The starting design is a nanobody that lies across the strands and loops of a DUF2283 domain-containing protein from a Candidatus Bathyarchaeota archaeon.

Target: MSNLLYIDLGDLLTRIEERYGLPLPRRIVTAKYDKYTGYLIIKFRRRKPMYEDTTWDGLVTIYYGEGGRVVALEVLDISML

Starting nanobody: EVQLVESGGGLVQTGDSLRLSCAASGSTSGIHSWAWFRQAPGKQRELVARVSSSGSTGYADFAKVRFTISRDTAKQTVYLQMSSLRPEDTAVYYCAVSRNEKIYWGQGTQVTVSS

Here is the predicted structure of the unmutated complex.
């Protein structure tokens, strides 16, 4: 089990929504966090992603599945949020 | 496992251009993004630019006009073209890649910009 208990994922998702102006799901299927690099991946659905988009600063990539639903989120370093 | 080697750093003058390179070797299939970070003395590391395997790019505000990230997929290499360099661009520049839900880092290349 990673050190997810040391991250308030709800607060993190809210900060990402506010910074980039996009809505994110709140039900999390998995999250993987590397505390040494700040790298984080969150999966919201078990669906295969169909396309992706990267935020204007490059920090976050949003993965989309069928119907434009957000299926996953990748953050290169959460300390930069 | 991915190994990253940065090159192209050096001492330049204000206004010069410089191209950094980062060659990836090892298990490079499955890399889905490439990034440059930098860390100046006494400062926290900051993201400079990122490019995804689909070609989507993002840039920090300080980099949007003066820096360009690009890839050569045949060579498994990512570049950072830096122009109009300023003393505040002095830093160690690090290459990073994401693959299989992990991030890998190079050891960095020094860029020093004199006035």

Residues are numbered sequentially along each chain, not by an antibody scheme. The nanobody's framework residues Phe37 and Leu47 cover the target's Leu76 and Met80. CDR1 reaches target Tyr63, while CDR2 makes polar contacts with Glu52, Thr61 and Glu74. In CDR3, Glu101 pairs with target Lys32 and Lys43, beside a patch where the loop rests on Tyr39.

All structures and outcomes here come from computer prediction, with nothing measured in a lab. Each candidate makes one change to the template, the best nanobody so far.

What does S54R do in CDR2, where Ser54 hydrogen-bonds to target Glu52? Predicted affinity decreases. Arginine lies against Glu52 and bonds to its backbone without forming a salt bridge. The nanobody's Ser52 loses its own bond to that glutamate, and contacts with target Leu76 and Tyr39 slip, suggesting that the long side chain unsettles the fit.

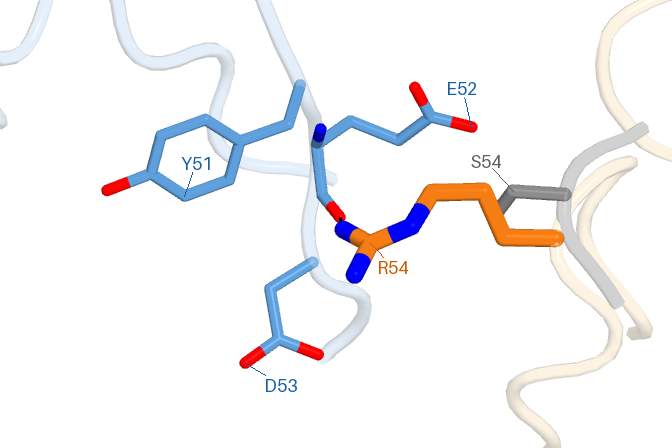
S54R beside target Tyr51, Glu52 and Asp53, with the old side chain gray, the new one orange and the target's residues blue. Here and below, any dashes link polar atoms that lie close in one sampled model; the description keeps to bonds found in a majority of the models.

How about S54G, which removes the same serine's side chain? The calculation is indifferent, so serine stays. Glycine bonds to target Glu52 through its backbone, apparently making the hydroxyl dispensable.

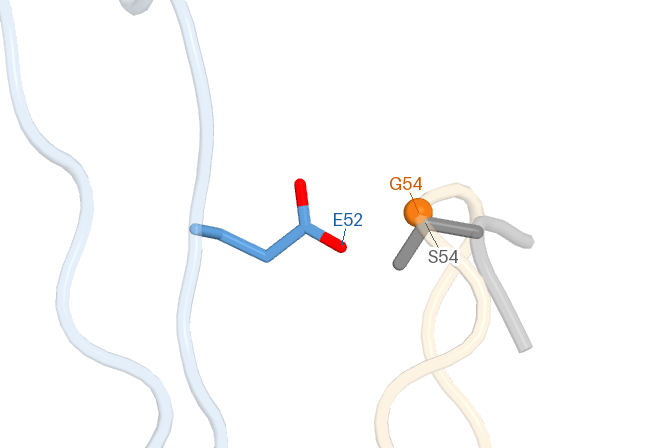
S54G beside target Glu52.

What happens with S56V, at a CDR2 serine that only grazes target Asp53 and Thr54? It is strongly disfavored, and the nanobody can no longer be placed reliably. Such light contacts explain little, though a branched, greasy side chain may suit this polar turn poorly.

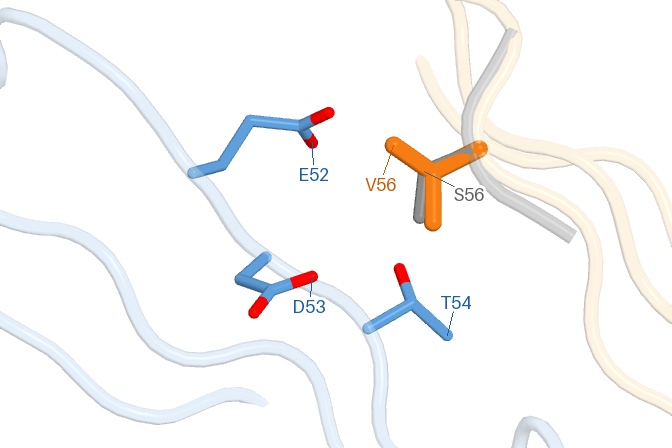
S56V laid onto the earlier design's pose, near target Glu52, Asp53 and Thr54.

Next is G58R, at a CDR2 glycine that skims the target loop from Thr55 to Gly58: what does a side chain do here? It is expected to hurt. Arginine meets target Thr54 and Trp56 and bonds to the backbone of Thr55, but the pose shifts and the framework loses contacts with target Met80, Asp77 and Leu59. Glycine probably allows a closer approach.

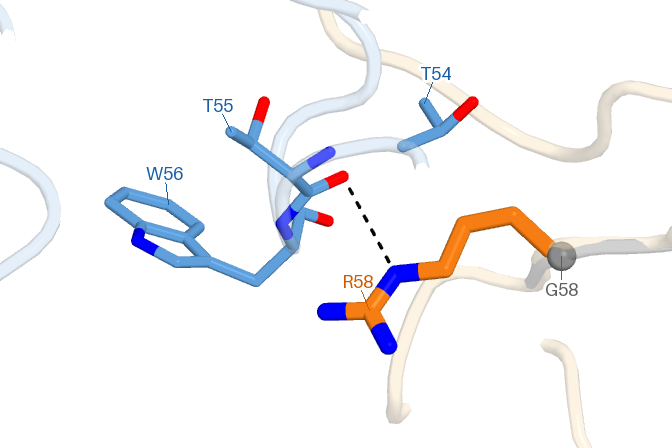
G58R with target Thr54, Thr55 and Trp56, the old binder laid onto the new pose.

How does S98V fare in CDR3, where Ser98 rests against target Tyr39? Predicted affinity increases, and this candidate becomes the template. Valine keeps the contact, plausibly offering the aromatic ring a better nonpolar surface. In the framework, Gln44 also gains a hydrogen bond to target Ser79.

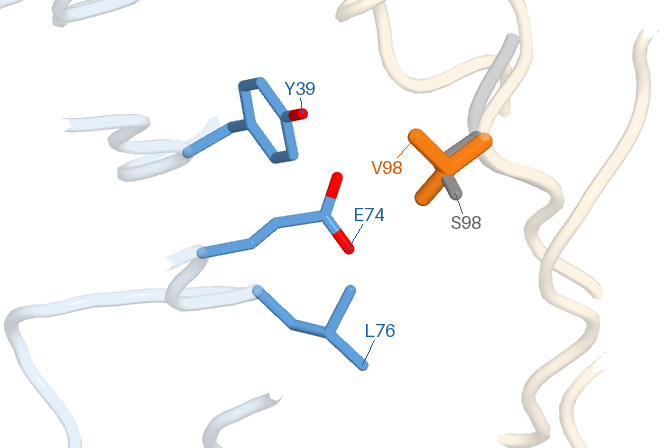
S98V with target Tyr39, Glu74 and Leu76.

What about I103Y, at the nearby CDR3 isoleucine that touches target Thr37 and Tyr39? It is predicted to destabilize the complex substantially. Tyrosine keeps those partners and also reaches Leu76, so the contacts do not explain the loss. Its rigid, hydroxyl-tipped ring may fit awkwardly.

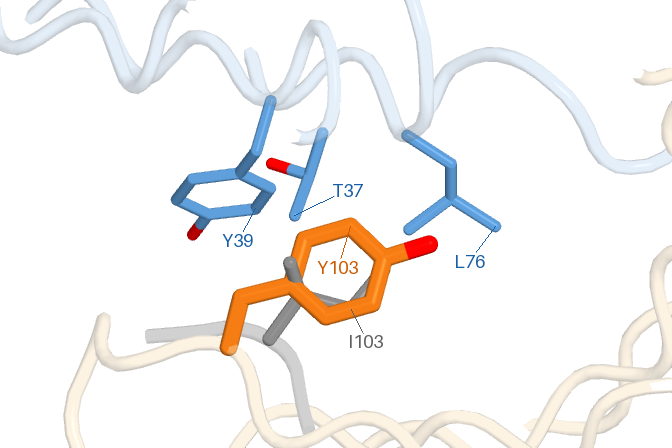
I103Y with target Thr37, Tyr39 and Leu76.

What does reversing a charge with R50E do? In CDR2, Arg50 forms a salt bridge with target Glu74, hydrogen-bonds to Thr61 and the backbone of Gly58, and leans on Gly58 and Leu76. Predicted affinity falls sharply, and no dependable pose emerges. Repulsion from the target's Glu74 and Glu52 is a likely cause.

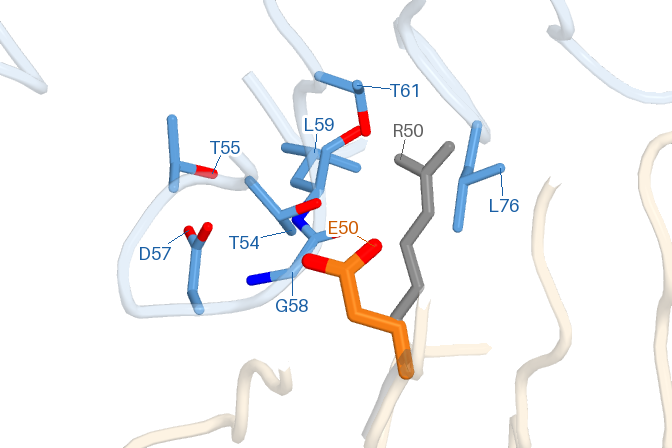
R50E laid onto the earlier design's pose, with target Thr54, Thr55, Asp57, Gly58, Leu59, Thr61 and Leu76.

And R50K, which trades that arginine for a slimmer positive residue? The calculation favors it, and Lys50 joins Val98 in the template. Lysine gives up the Glu74 salt bridge but hydrogen-bonds to target Thr54 and Thr61, still touching Gly58 and Leu76. The nanobody's Ser56 gains a bond to Thr54 too. A less bulky polar tip may settle here more easily.

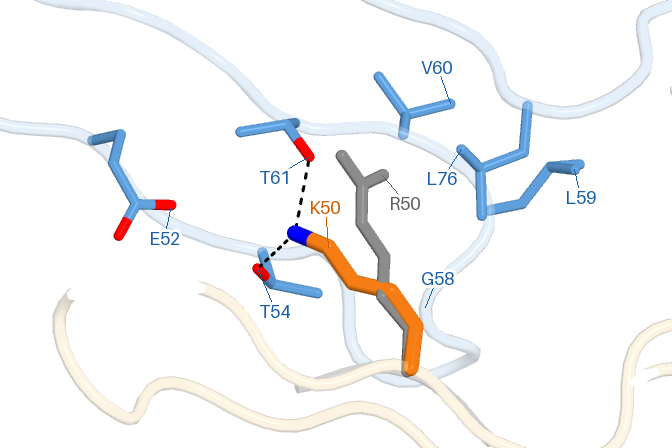
R50K with target Glu52, Thr54, Gly58, Leu59, Val60, Thr61 and Leu76.

What comes of S52R, at the CDR2 serine that hydrogen-bonds to target Glu52? It is expected to hurt badly. Arginine forms salt bridges with target Glu52 and Glu74 and bonds to Thr61, but the nanobody's His32, Lys50 and Ser54 lose their bonds to Tyr63, Thr54 and Glu52, respectively. The new charge pairs seem to come at the price of crowding the neighbors.

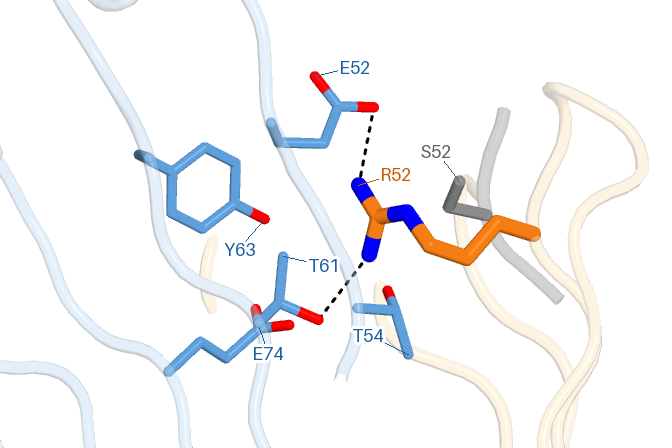
S52R with target Glu52, Thr54, Thr61, Tyr63 and Glu74.

How does K50L compare, putting a hydrocarbon where lysine bonds to target Thr54 and Thr61? The calculation weighs heavily against it and finds no reliable binding arrangement. Leucine might suit target Leu76, but it would probably cover nearby polar groups while offering them nothing.

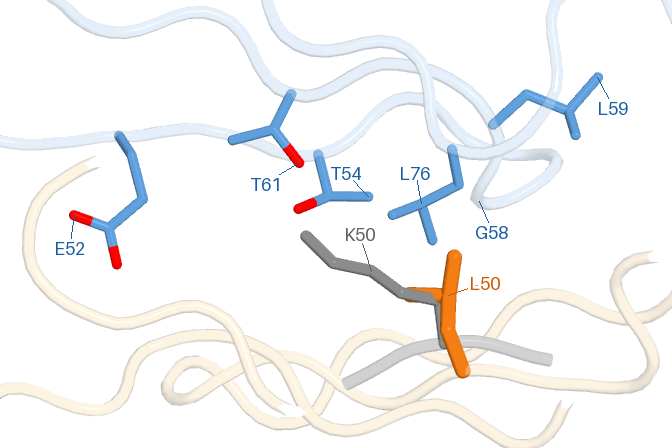
K50L with target Glu52, Thr54, Gly58, Leu59, Thr61 and Leu76.

What is the effect of S33Y in CDR1, where Ser33 just brushes target Glu74? Predicted affinity drops steeply, leaving the pose uncertain. The serine may occupy a gap too narrow for an aromatic ring.

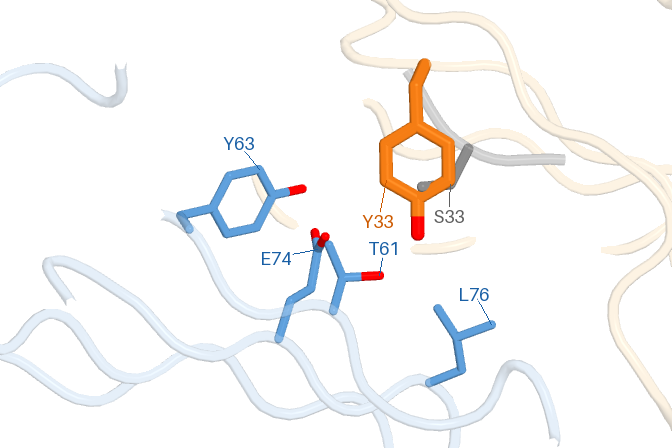
S33Y with target Thr61, Tyr63, Glu74 and Leu76.

What about K50Q, a neutral amide in place of the lysine and its threonine bonds? It is predicted to stabilize the complex, so the template now carries Gln50 and Val98. Glutamine simply rests against target Gly58, while the nanobody's Leu47 loses Met80 and its Ser56 loses Thr54. These contacts do not account for the gain. Taken together, the variants suggest that this site suits a polar side chain without negative charge.

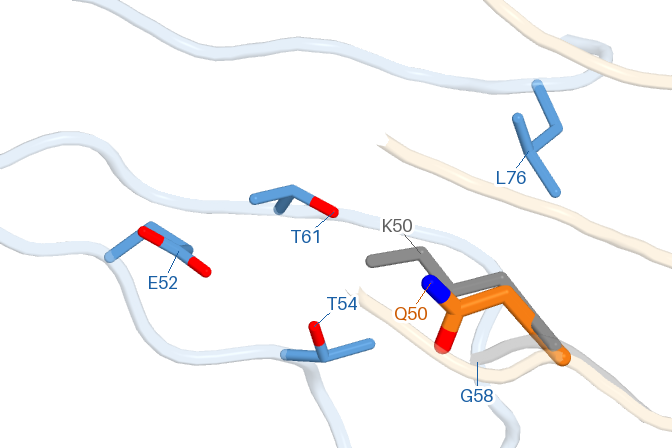
K50Q with target Glu52, Thr54, Gly58, Thr61 and Leu76.

Does T57Q matter, given that CDR2's Thr57 has no consistent partner on the target? Predicted affinity hardly moves, and the template is unchanged. Glutamine only grazes target Thr55, although framework Arg45 pairs with target Asp77. The position is probably too peripheral to contribute much.

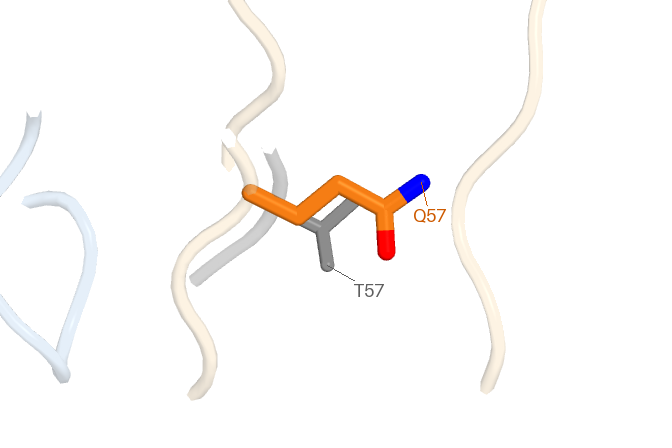
T57Q, with no target residue close enough to be drawn.

What does I103M do to the isoleucine's seat on target Thr37 and Tyr39? The calculation rates the two about equally, so isoleucine remains. Methionine holds Tyr39 and exchanges Thr37 for Leu76, apparently an even trade for a flexible nonpolar chain.

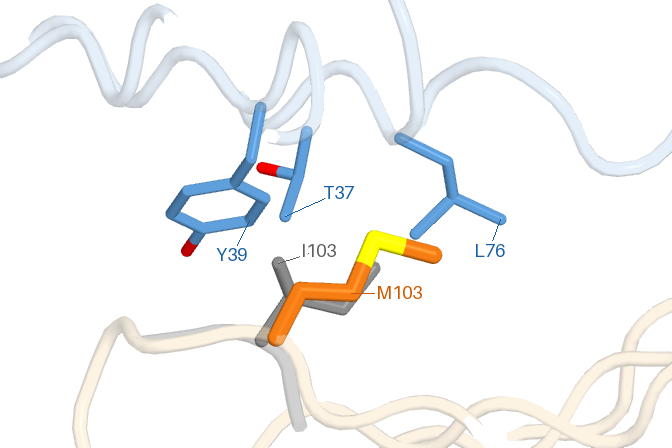
I103M with target Thr37, Tyr39 and Leu76.

How does Y59V play out in CDR2, where Tyr59 shares a backbone hydrogen bond with target Trp56? It is expected neither to help nor to hurt, and is not carried forward. Valine preserves the bond, and the nanobody's Lys64 also reaches the Trp56 backbone. The main chain seems to do the work here.

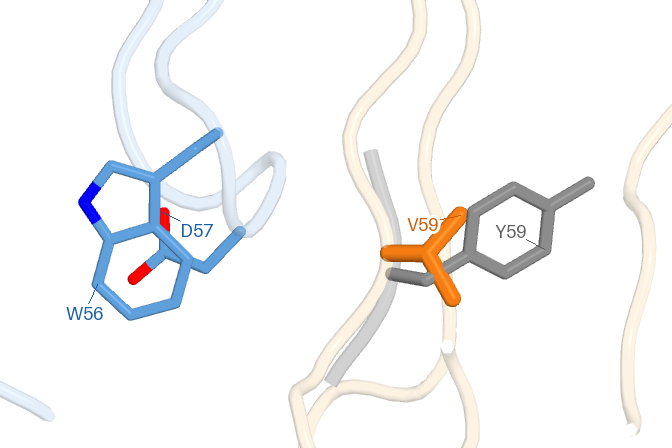
Y59V with target Trp56 and Asp57.

And I103L, which moves the branch on the side chain touching target Thr37 and Tyr39? Predicted affinity is about the same, and the template keeps isoleucine. Leucine retains only Tyr39, while the nanobody's Ser56 gains a bond to the backbone of target Thr54. Aliphatic residues of this size appear interchangeable.

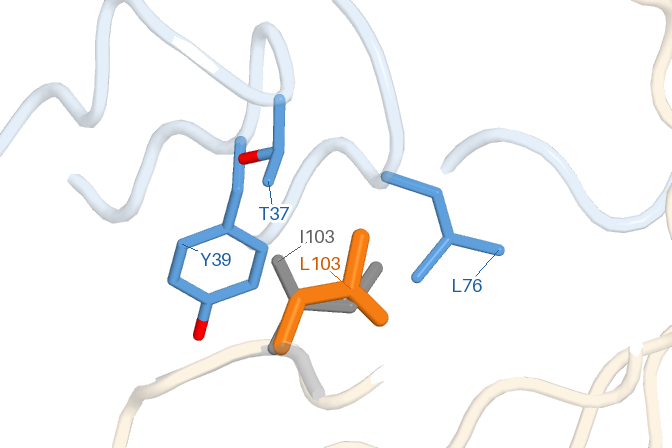
I103L with target Thr37, Tyr39 and Leu76.

What does G58N do, placing an amide at the nanobody glycine beside the target's Thr55 to Gly58 loop? It is strongly disfavored by the calculation. Asparagine bonds to the backbone of target Thr55, but framework Phe37 loses Met80, and Leu47 loses Leu59 and Leu76. As with arginine, a side chain here seems to pry the framework away from its hydrophobic patch.

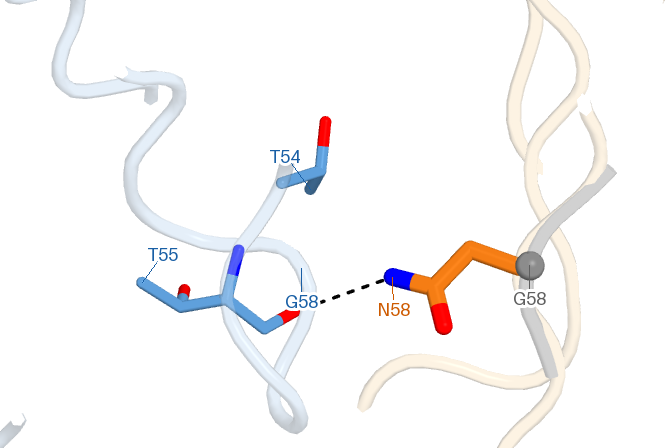
G58N with target Thr54, Thr55 and Gly58, the old binder laid onto the new pose.

The best design overall carries S98V and R50Q, the latter reached by way of lysine. It is strongly favored over the start, and its interface is predicted with confidence.

Final nanobody: EVQLVESGGGLVQTGDSLRLSCAASGSTSGIHSWAWFRQAPGKQRELVAQVSSSGSTGYADFAKVRFTISRDTAKQTVYLQMSSLRPEDTAVYYCAVVRNEKIYWGQGTQVTVSS

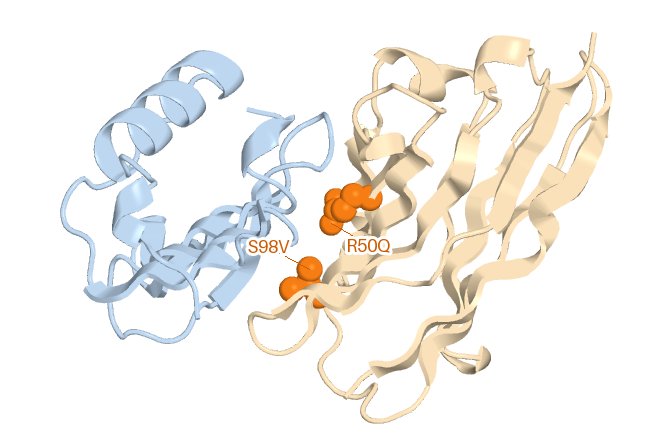
The whole final complex, with the target pale blue, the binder pale orange and the side chains that differ from the start as orange spheres.

For this target, the predictions favor a binder that covers its nonpolar surfaces without crowding its polar ones. Nanobody Phe37 and Leu47 cover the patch formed by target Leu59, Leu76 and Met80, while Val98 and a medium aliphatic residue at 103 sit against Tyr39. Polar support comes from His32 with target Tyr63 and Glu74, Gln44 with Ser79, Glu101 with Lys43, and the backbone at 59 with Trp56. Of these, only binder positions 59, 98 and 103 were varied, so the other roles rest on the modelled structure.

Facing the target's acidic, threonine-rich surface, the predictions prefer glutamine at binder position 50, followed by lysine, along with serine at 33, 52 and 56, serine or glycine at 54, and glycine at 58. They argue against glutamate or leucine at 50, valine at 56, tyrosine at 33 or 103, arginine at 52 or 54, and either tested side chain at 58, even where the change adds a hydrogen bond or salt bridge.